# Side-chain swaps in a minibinder against a Methanobrevibacter HEPN domain protein

The target is a HEPN domain protein from Methanobrevibacter.

Target sequence: MKSDNFDWHEYYELANSFLNEEDIAKLRTGMGRYYYSSFLESRDFILENNIFLNPFNEKIMKSTSGRVHQETRFTFKNHPDLNRNNSGAKIAQSLNVLRKYRNMVDYDSKNPENIKHAYARCQMKSEKIFNLLDELN

Starting binder sequence: MTEEELHEFNDLLDELFELIESLEKDVSDLNAGLNIGEIRGTYEAKASRLRTIVAKMRAVNPNPSAAAIRVIEYAKELLDRIRARTQ

Computed backbone of the complex, before any changes:
Amino acid sequence: MKSDNFDWHEYYELANSFLNEEDIAKLRTGMGRYYYSSFLESRDFILENNIFLNPFNEKIMKSTSGRVHQETRFTFKNHPDLNRNNSGAKIAQSLNVLRKYRNMVDYDSKNPENIKHAYARCQMKSEKIFNLLDELN
Amino acid sequence: MTEEELHEFNDLLDELFELIESLEKDVSDLNAGLNIGEIRGTYEAKASRLRTIVAKMRAVNPNPSAAAIRVIEYAKELLDRIRARTQ
């Protein structure tokens, strides 16, 4: 049964709709949406499945702190239940790539040198994260 | 695609992105006038690696997405720029 909660995958689909856009502001926006859809889905996967490394990790993951971004990647990188096929490490690496692009497009007025390539890379890293999360379910 | 094919495709994408980063570094070095001889010497190996990666990707997924095609074409463009500066 479908809940009323917002589905973070909808941000991913919105970003997909901008793949062929020429408008730089739309492209920069979409790159941010690839990151946030992927990060929030990854964070929620940890919370919903109670996949915590230790009590300190759990406290951070359940907080509203900006540290949740880094802690989400750290949990995927290091939790043994997430890494039988190295899937968690691959998710963490992909989130880090997306975060670097989000930082660039959100905080630096200088565009990536090849924004069309950067966009495609973000799409593929985000798609990889969603696919790997589905496999871990 | 099967789960095994998806994993193989994703592994090949990782290899492609590693190659692209290497090619981006080569272009940056060439722009700075650095490492020209080494870059010239490794060009054919990198071009062959790209062809192998692409061939394997096509074998696993004959209908790649627009994003995948764009990444492959970018790698080819980087190689072309290196060739023009070193050959």

Every structure and outcome here is computed from a structural model, so the effects are plausible but unmeasured.

## Trial 1: p.Ala68Ile

Problem: What does p.Ala68Ile, a bulkier side chain on binder helix 3, do?

Solution: It scores below the starting design, which remains the parent sequence. Binder Ala68 only grazes target Met124, and with isoleucine the model cannot place the binder reliably. A branched side chain may crowd this spot.

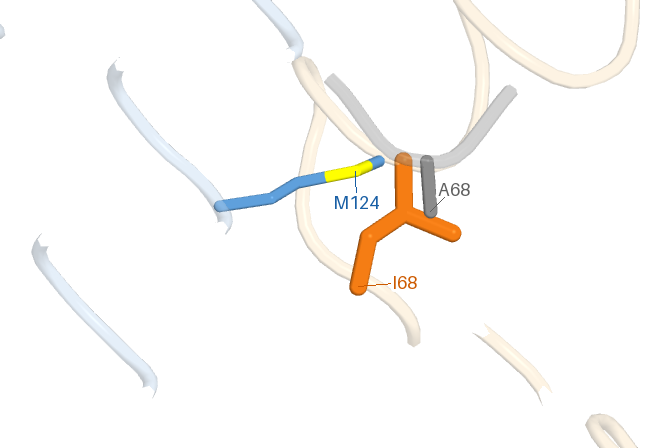
The p.Ala68Ile swap beside target Met124, with the old side chain gray, the new one orange and target residues blue. Throughout, dashed lines are the polar contacts of just the one model drawn; the description keeps to bonds found in a majority of the models.

## Trial 2: p.Ala67Phe

Problem: How does an aromatic ring fare one position earlier, with p.Ala67Phe?

Solution: The swap is predicted to weaken binding and is dropped. Binder Ala67 rests against target Ala120 and Met124, whereas the variant has no dependable placement. The ring seems hard to accommodate in this particular parent sequence.

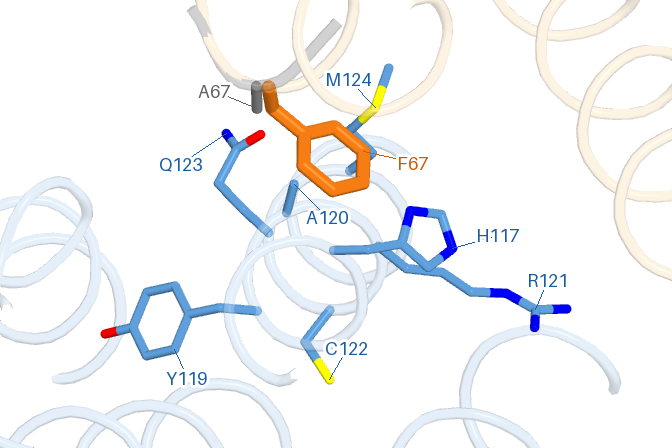
The p.Ala67Phe variant laid onto the earlier design's pose, near target Ala120, Gln123 and Met124.

## Trial 3: p.Arg70Ile

Problem: What happens when p.Arg70Ile trades a charge for a hydrocarbon on helix 3?

Solution: The variant outperforms the parent sequence in silico and replaces it. Binder Arg70 hydrogen-bonds to target Asn20 and the Leu19 backbone, and lies against target Lys116 and Ala120. Ile70 gives up those bonds and nestles against target Leu19 and Ala120, while binder Val71 also reaches that alanine. This patch probably favors compact nonpolar packing over a flexible, charged chain.

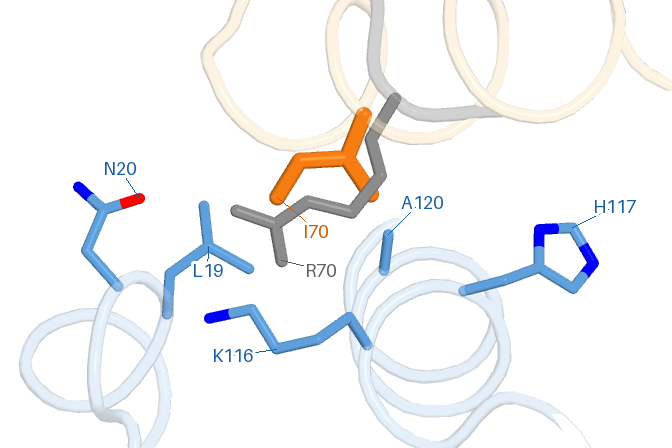
The p.Arg70Ile swap with target Leu19, Asn20, Lys116 and Ala120.

## Trial 4: p.Val71Gln

Problem: What follows when p.Val71Gln makes the neighboring position polar?

Solution: A large predicted loss follows, so valine stays. Binder Val71 sits against target His117 and Ala120, and the glutamine variant finds no convincing binding position. Burying a longer side chain without partners for its amide could explain the cost.

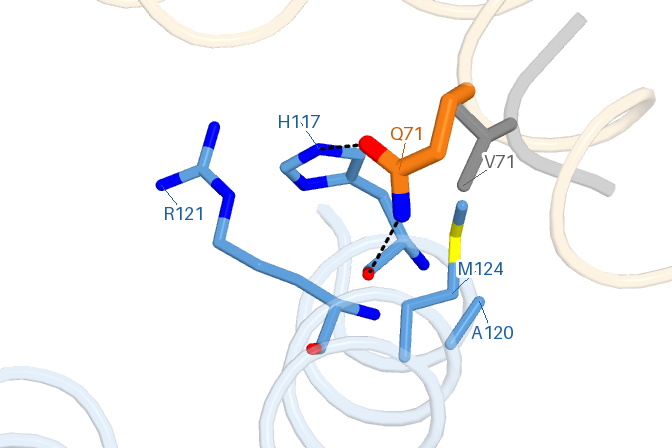
The p.Val71Gln swap among target His117, Ala120, Arg121 and Met124.

## Trial 5: p.Asp14Asn

Problem: On helix 1, p.Asp14Asn keeps the shape but removes the charge. Does that matter?

Solution: It is predicted to impair binding, and aspartate is retained. Binder Asp14 forms salt bridges with target Lys125 and Lys128, which Asn14 merely brushes. Binder Val71 also loses touch with target Ala120. Because the two side chains are so similar in size, charge is the likely difference.

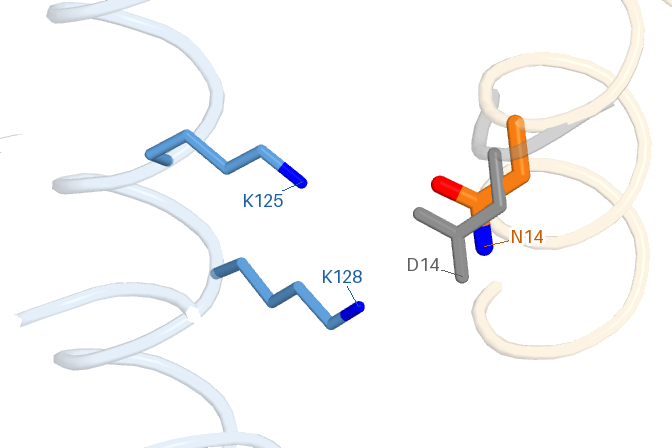
The p.Asp14Asn swap with target Lys125 and Lys128.

## Trial 6: p.Phe17Asp

Problem: How does an acid compare with a ring on helix 1, in p.Phe17Asp?

Solution: The two score about level, and phenylalanine stays. Binder Phe17 leans on target Arg121 and Met124, while Asp17 forms salt bridges with target Arg121 and Lys125. Binder Val71 gains target Met124, and binder Ile20 loses target His117. Charge pairing may roughly repay the lost packing.

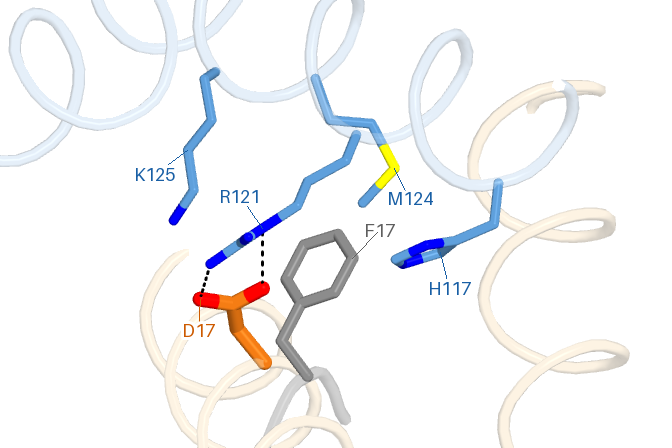
The p.Phe17Asp swap near target Arg121, Met124 and Lys125.

## Trial 7: p.Phe9Ser and p.Phe17Tyr

Problem: What comes of putting two hydroxyl groups on helix 1, through p.Phe9Ser and p.Phe17Tyr?

Solution: The pair underperforms in silico and is set aside. Binder Ser9 lacks the faint contact Phe9 makes with target Met124, and binder Tyr17 keeps target Arg121 but loses that methionine. Again binder Val71 gains target Met124 as binder Ile20 leaves target His117. Thinner packing may be responsible, but neither swap can be blamed alone.

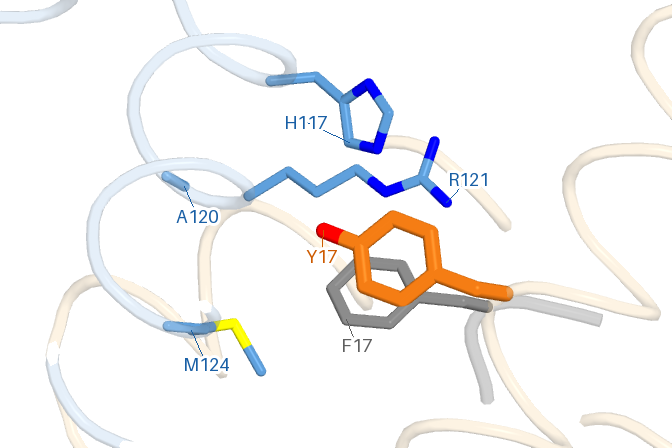
The p.Phe17Tyr swap with target His117, Arg121 and Met124.

## Trial 8: p.Leu6Arg and p.Ile70Pro

Problem: What should we expect from p.Leu6Arg on helix 1 together with p.Ile70Pro on helix 3?

Solution: The variant scores far below the parent sequence and is discarded. Beforehand, binder Leu6 meets target Asn131, and binder Ile70 meets target Leu19 and Ala120. Afterward, the complex has no trustworthy arrangement. Proline is the natural suspect because it interrupts helical hydrogen bonding, though this trial does not isolate it.

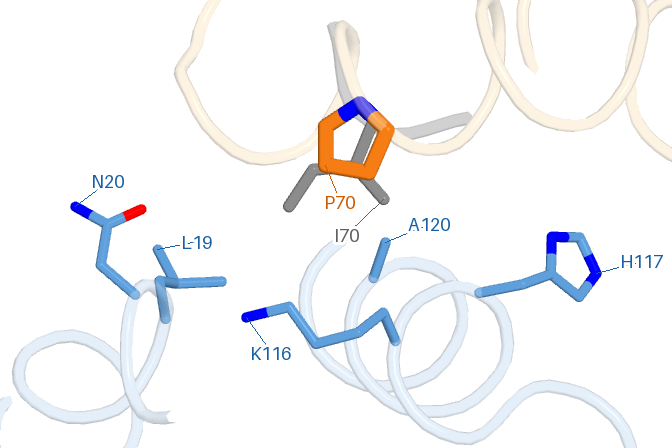
The p.Ile70Pro swap near target Leu19, Lys116 and Ala120.

## Trial 9: p.Glu21Arg and p.Val71Leu

Problem: Suppose p.Glu21Arg reverses a charge on helix 1 while p.Val71Leu lengthens a side chain on helix 3. What results?

Solution: Binding is predicted to weaken sharply, and neither swap is kept. In the parent sequence, binder Glu21 pairs with target Arg121, and binder Val71 fits against target His117 and Ala120. The variant cannot be positioned with any certainty. Charge repulsion, crowding by leucine or both could be at work.

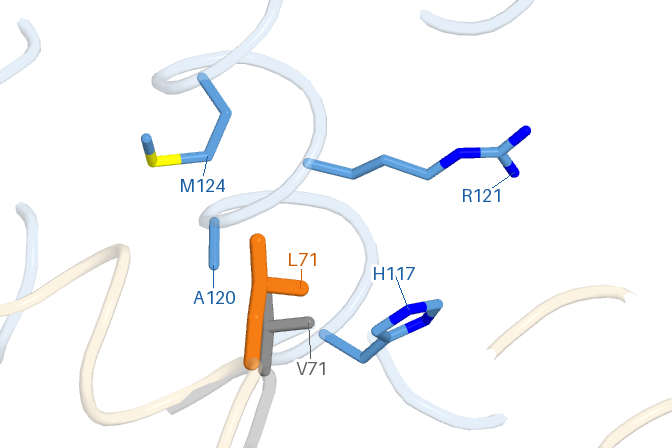
The p.Val71Leu swap among target His117, Ala120, Arg121 and Met124.

## Trial 10: p.Glu21Asp

Problem: What does shortening that acid by one carbon, with p.Glu21Asp, do?

Solution: It brings a large predicted gain and joins the parent sequence. Binder Glu21 and Asp21 both form a salt bridge with target Arg121, so the contacts do not explain the difference. One possibility is that the shorter chain gives up less freedom when it pairs.

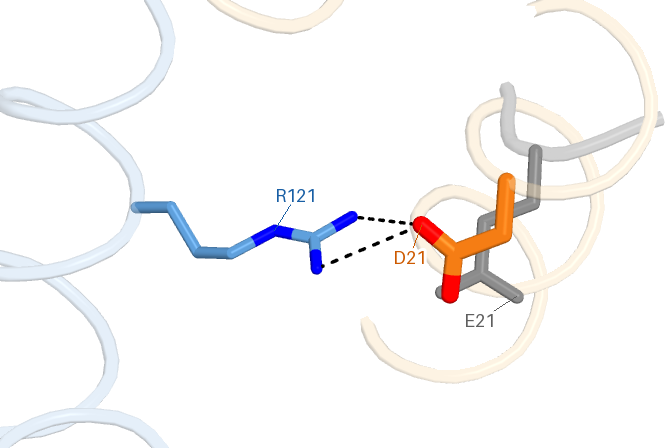
The p.Glu21Asp swap beside target Arg121.

## Trial 11: p.Asp21Ala

Problem: And if p.Asp21Ala trims the same side chain to a methyl group?

Solution: The variant scores below the parent sequence, so aspartate remains. Binder Ala21 loses the salt bridge to target Arg121 and makes no lasting contact. The bridge from binder Arg81 to target Glu113 also disappears, although binder Phe17 gains target His117. The acid at position 21 appears to matter.

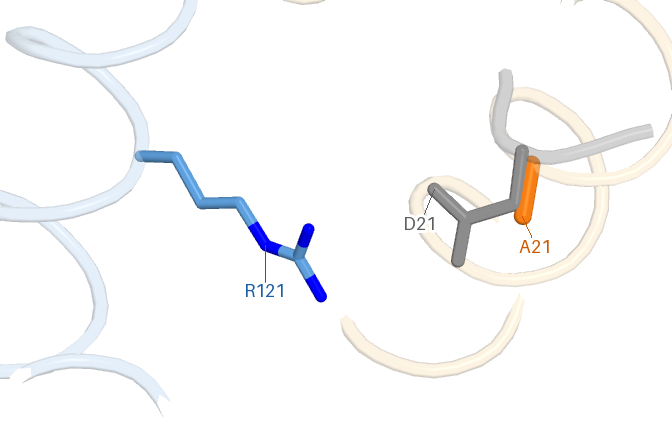
The p.Asp21Ala swap beside target Arg121.

## Trial 12: p.Leu6Arg and p.Phe9Tyr

Problem: How do p.Leu6Arg and p.Phe9Tyr fare together, early in helix 1?

Solution: They are predicted to improve binding, and both carry forward. Binder Leu6 by now hardly reaches target Asn131, whereas Arg6 lies against it and forms a salt bridge with target Glu135. Binder Tyr9 loses the light touch of Phe9 on target Met124, and binder Ala68 loses its packing there too. The new bridge is a plausible cause, though the swaps are not separated. The result also adds suspicion to proline in trial 8.

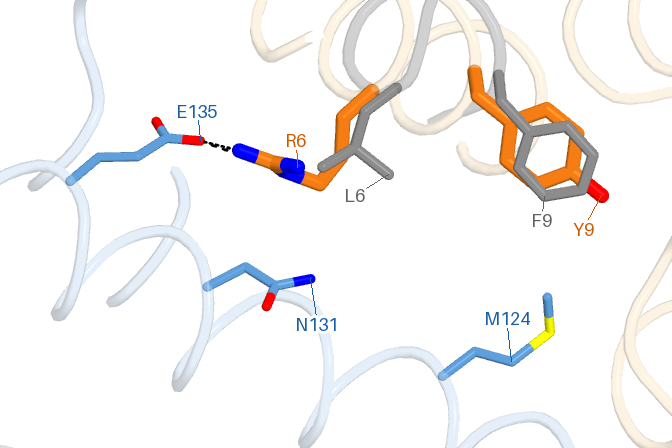
The p.Leu6Arg and p.Phe9Tyr swaps with target Met124, Asn131 and Glu135.

## Trial 13: p.Leu13Ile

Problem: Does moving a side-chain branch on helix 1, with p.Leu13Ile, make a difference?

Solution: Predicted binding is essentially unchanged, and leucine stays. Either binder residue touches target Met124, which binder Val71 also reaches in the variant. The exact shape at position 13 seems unimportant.

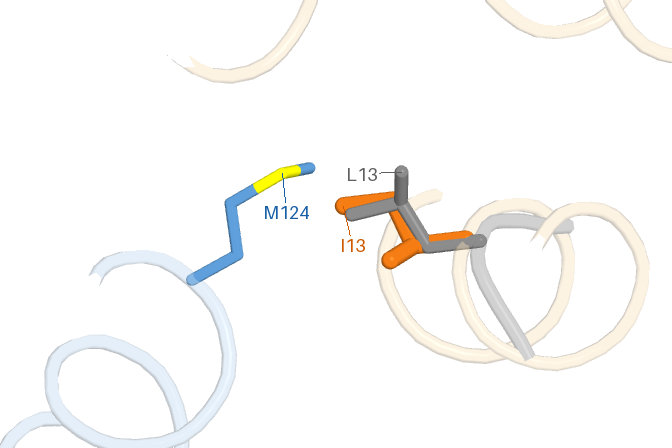
The p.Leu13Ile swap beside target Met124.

## Trial 14: p.Ala67Phe

Problem: What does p.Ala67Phe do in the current parent sequence?

Solution: It scores about even and is not adopted. Binder Ala67 contacts target Leu19, Ala120, Gln123 and Met124. Phe67 keeps these and adds target Asn16 and Tyr119, while binder Ile70 gains target Lys116. More contacts need not mean a predicted gain, and the contrast with trial 2 suggests that the ring's effect depends on the surrounding sequence.

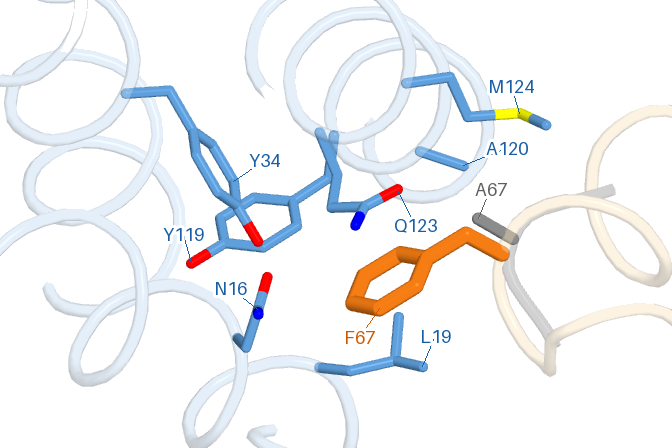
The p.Ala67Phe swap among target Asn16, Leu19, Tyr119, Ala120, Gln123 and Met124.

## Trial 15: p.Phe17Asn and p.Ala68Ser

Problem: What happens when p.Phe17Asn and p.Ala68Ser put neutral polar groups on helices 1 and 3?

Solution: The pair underperforms heavily in silico and is dropped. Binder Phe17 covers target Arg121, Met124 and Lys125, but Asn17 keeps only the arginine, adding a hydrogen bond. Binder Ser68, like alanine, just skims target Met124, a contact that binder Ala67 loses and Val71 gains. Unlike aspartate, a neutral amide may fail to compensate for the ring, though serine could share the blame.

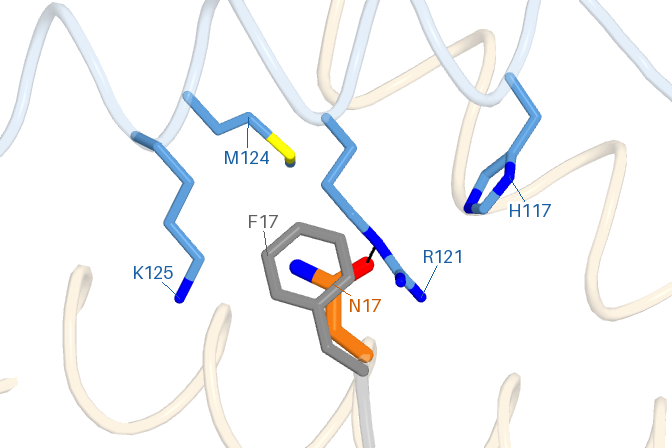
The p.Phe17Asn swap near target Arg121, Met124 and Lys125.

## Trial 16: p.Leu13Asp and p.Phe17Gln

Problem: How does helix 1 take an acid and an amide, through p.Leu13Asp and p.Phe17Gln?

Solution: The result is a predicted loss, leaving the parent sequence in place. Binder Asp13 exchanges packing against target Met124 for a salt bridge with target Lys125. Binder Gln17 touches and hydrogen-bonds to target Arg121 but lacks the ring's other contacts. Binder Ala68 and Val71 gain target Met124, while binder Ile20 loses target His117. Together, the new contacts apparently do not repay those lost.

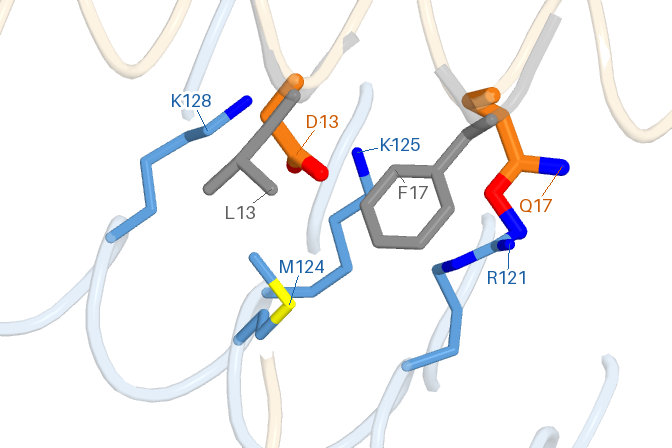
The p.Phe17Gln and p.Leu13Asp swaps with target Arg121, Met124, Lys125 and Lys128.

## Trial 17: p.Glu3Lys and p.Glu77Gln

Problem: What does removing two acids do, with p.Glu3Lys on helix 1 and p.Glu77Gln on helix 3?

Solution: The variant roughly ties with the parent sequence and is not kept. Binder Glu3 lies against the like-charged target Glu135, and Lys3 preserves the contact without that repulsion. Binder position 77 scarcely meets target Asn114 either way. The contacts leave unclear why relieving the repulsion brings no net benefit.

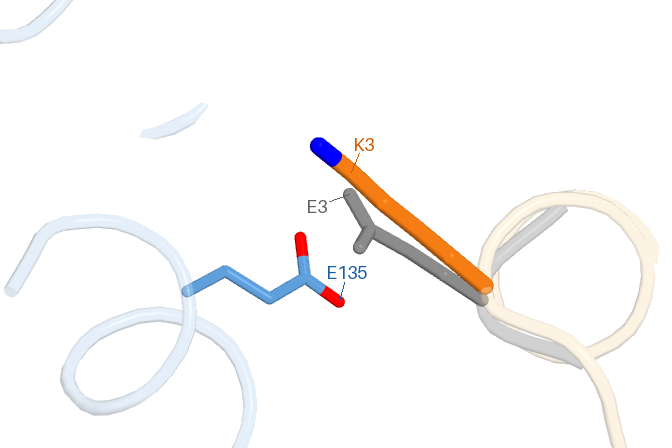
The p.Glu3Lys swap beside target Glu135.

## Trial 18: p.Glu3Arg and p.Leu13Ala

Problem: What about reversing that charge with p.Glu3Arg while p.Leu13Ala shrinks another helix 1 side chain?

Solution: This pair scores above the parent sequence and carries forward. Binder Arg3 rests on target Glu135 without the like-charge conflict. Binder Ala13 largely withdraws from target Met124, while binder Ala68 and Val71 come into contact with it. Charge relief may help, as may a closer approach by helix 3, but neither swap earns the credit alone.

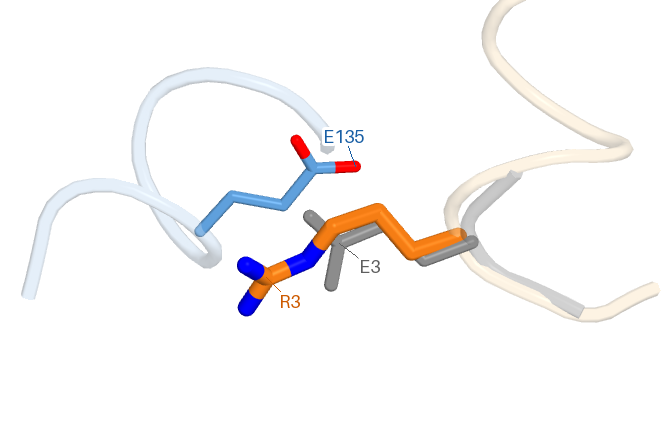
The p.Glu3Arg swap beside target Glu135.

## Trial 19: p.Asn10Asp

Problem: What does adding a negative charge to helix 1, with p.Asn10Asp, do?

Solution: Predicted binding hardly moves, so asparagine stays. Binder Asn10 and Asp10 both lie against target Lys128, and no salt bridge appears. Being near an opposite charge does not seem to be enough.

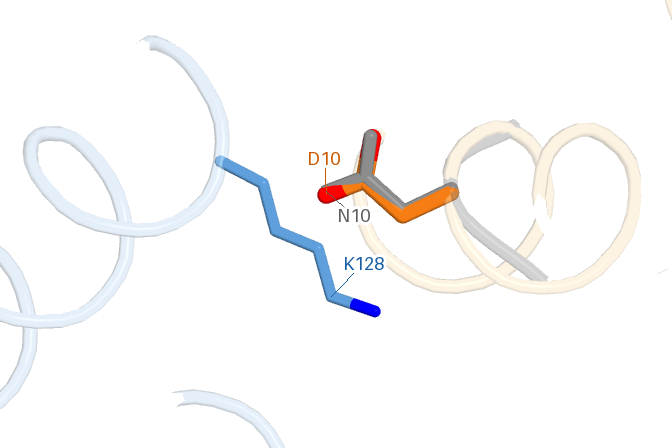
The p.Asn10Asp swap beside target Lys128.

## The resulting design and what the target favors

The best design overall comes from trial 18 and scores far above the start, with a confidently modelled interface. It carries p.Glu3Arg, p.Leu6Arg, p.Phe9Tyr, p.Leu13Ala, p.Glu21Asp and p.Arg70Ile.

Final binder sequence: MTREERHEYNDLADELFELIDSLEKDVSDLNAGLNIGEIRGTYEAKASRLRTIVAKMRAVNPNPSAAAIIVIEYAKELLDRIRARTQ

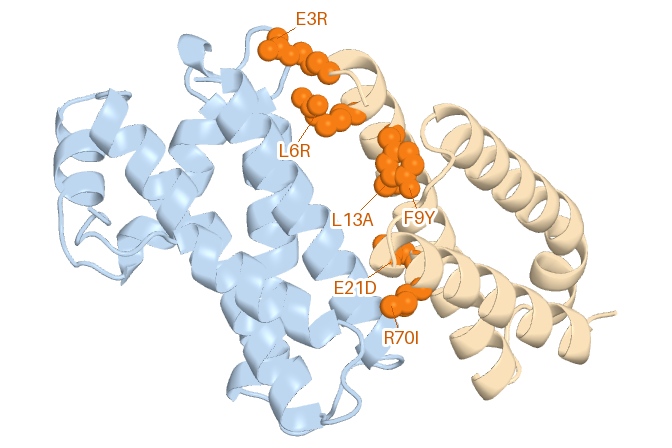
The whole final complex, with the target pale blue, the binder pale orange and side chains that differ from the start as orange spheres.

On binder helix 1, the predictions favor complementary charges: Asp14 against target Lys125 and Lys128, and aspartate over glutamate or alanine at position 21, against target Arg121. Binder Arg3 and Arg6 suit target Glu135, although each is favored only alongside another swap. Binder Phe17 spans target Arg121, Met124 and Lys125, and among the replacements tried only aspartate keeps pace. Binder position 13 need not be large.

On binder helix 3, they favor compact nonpolar side chains: Ile70 against target Leu19 and Ala120, Val71 against target His117, Ala120 and Met124, and alanines at binder positions 67 and 68. Binder His7, Asp11, Ile20 and Tyr74 also contact the target, but their preferences are untested.

The predictions argue against neutralizing binder Asp14 or Asp21, or placing isoleucine at 68 or glutamine at 71. Paired swaps also cast doubt on proline at 70, leucine at 71, arginine at 21 and neutral polar residues at 17.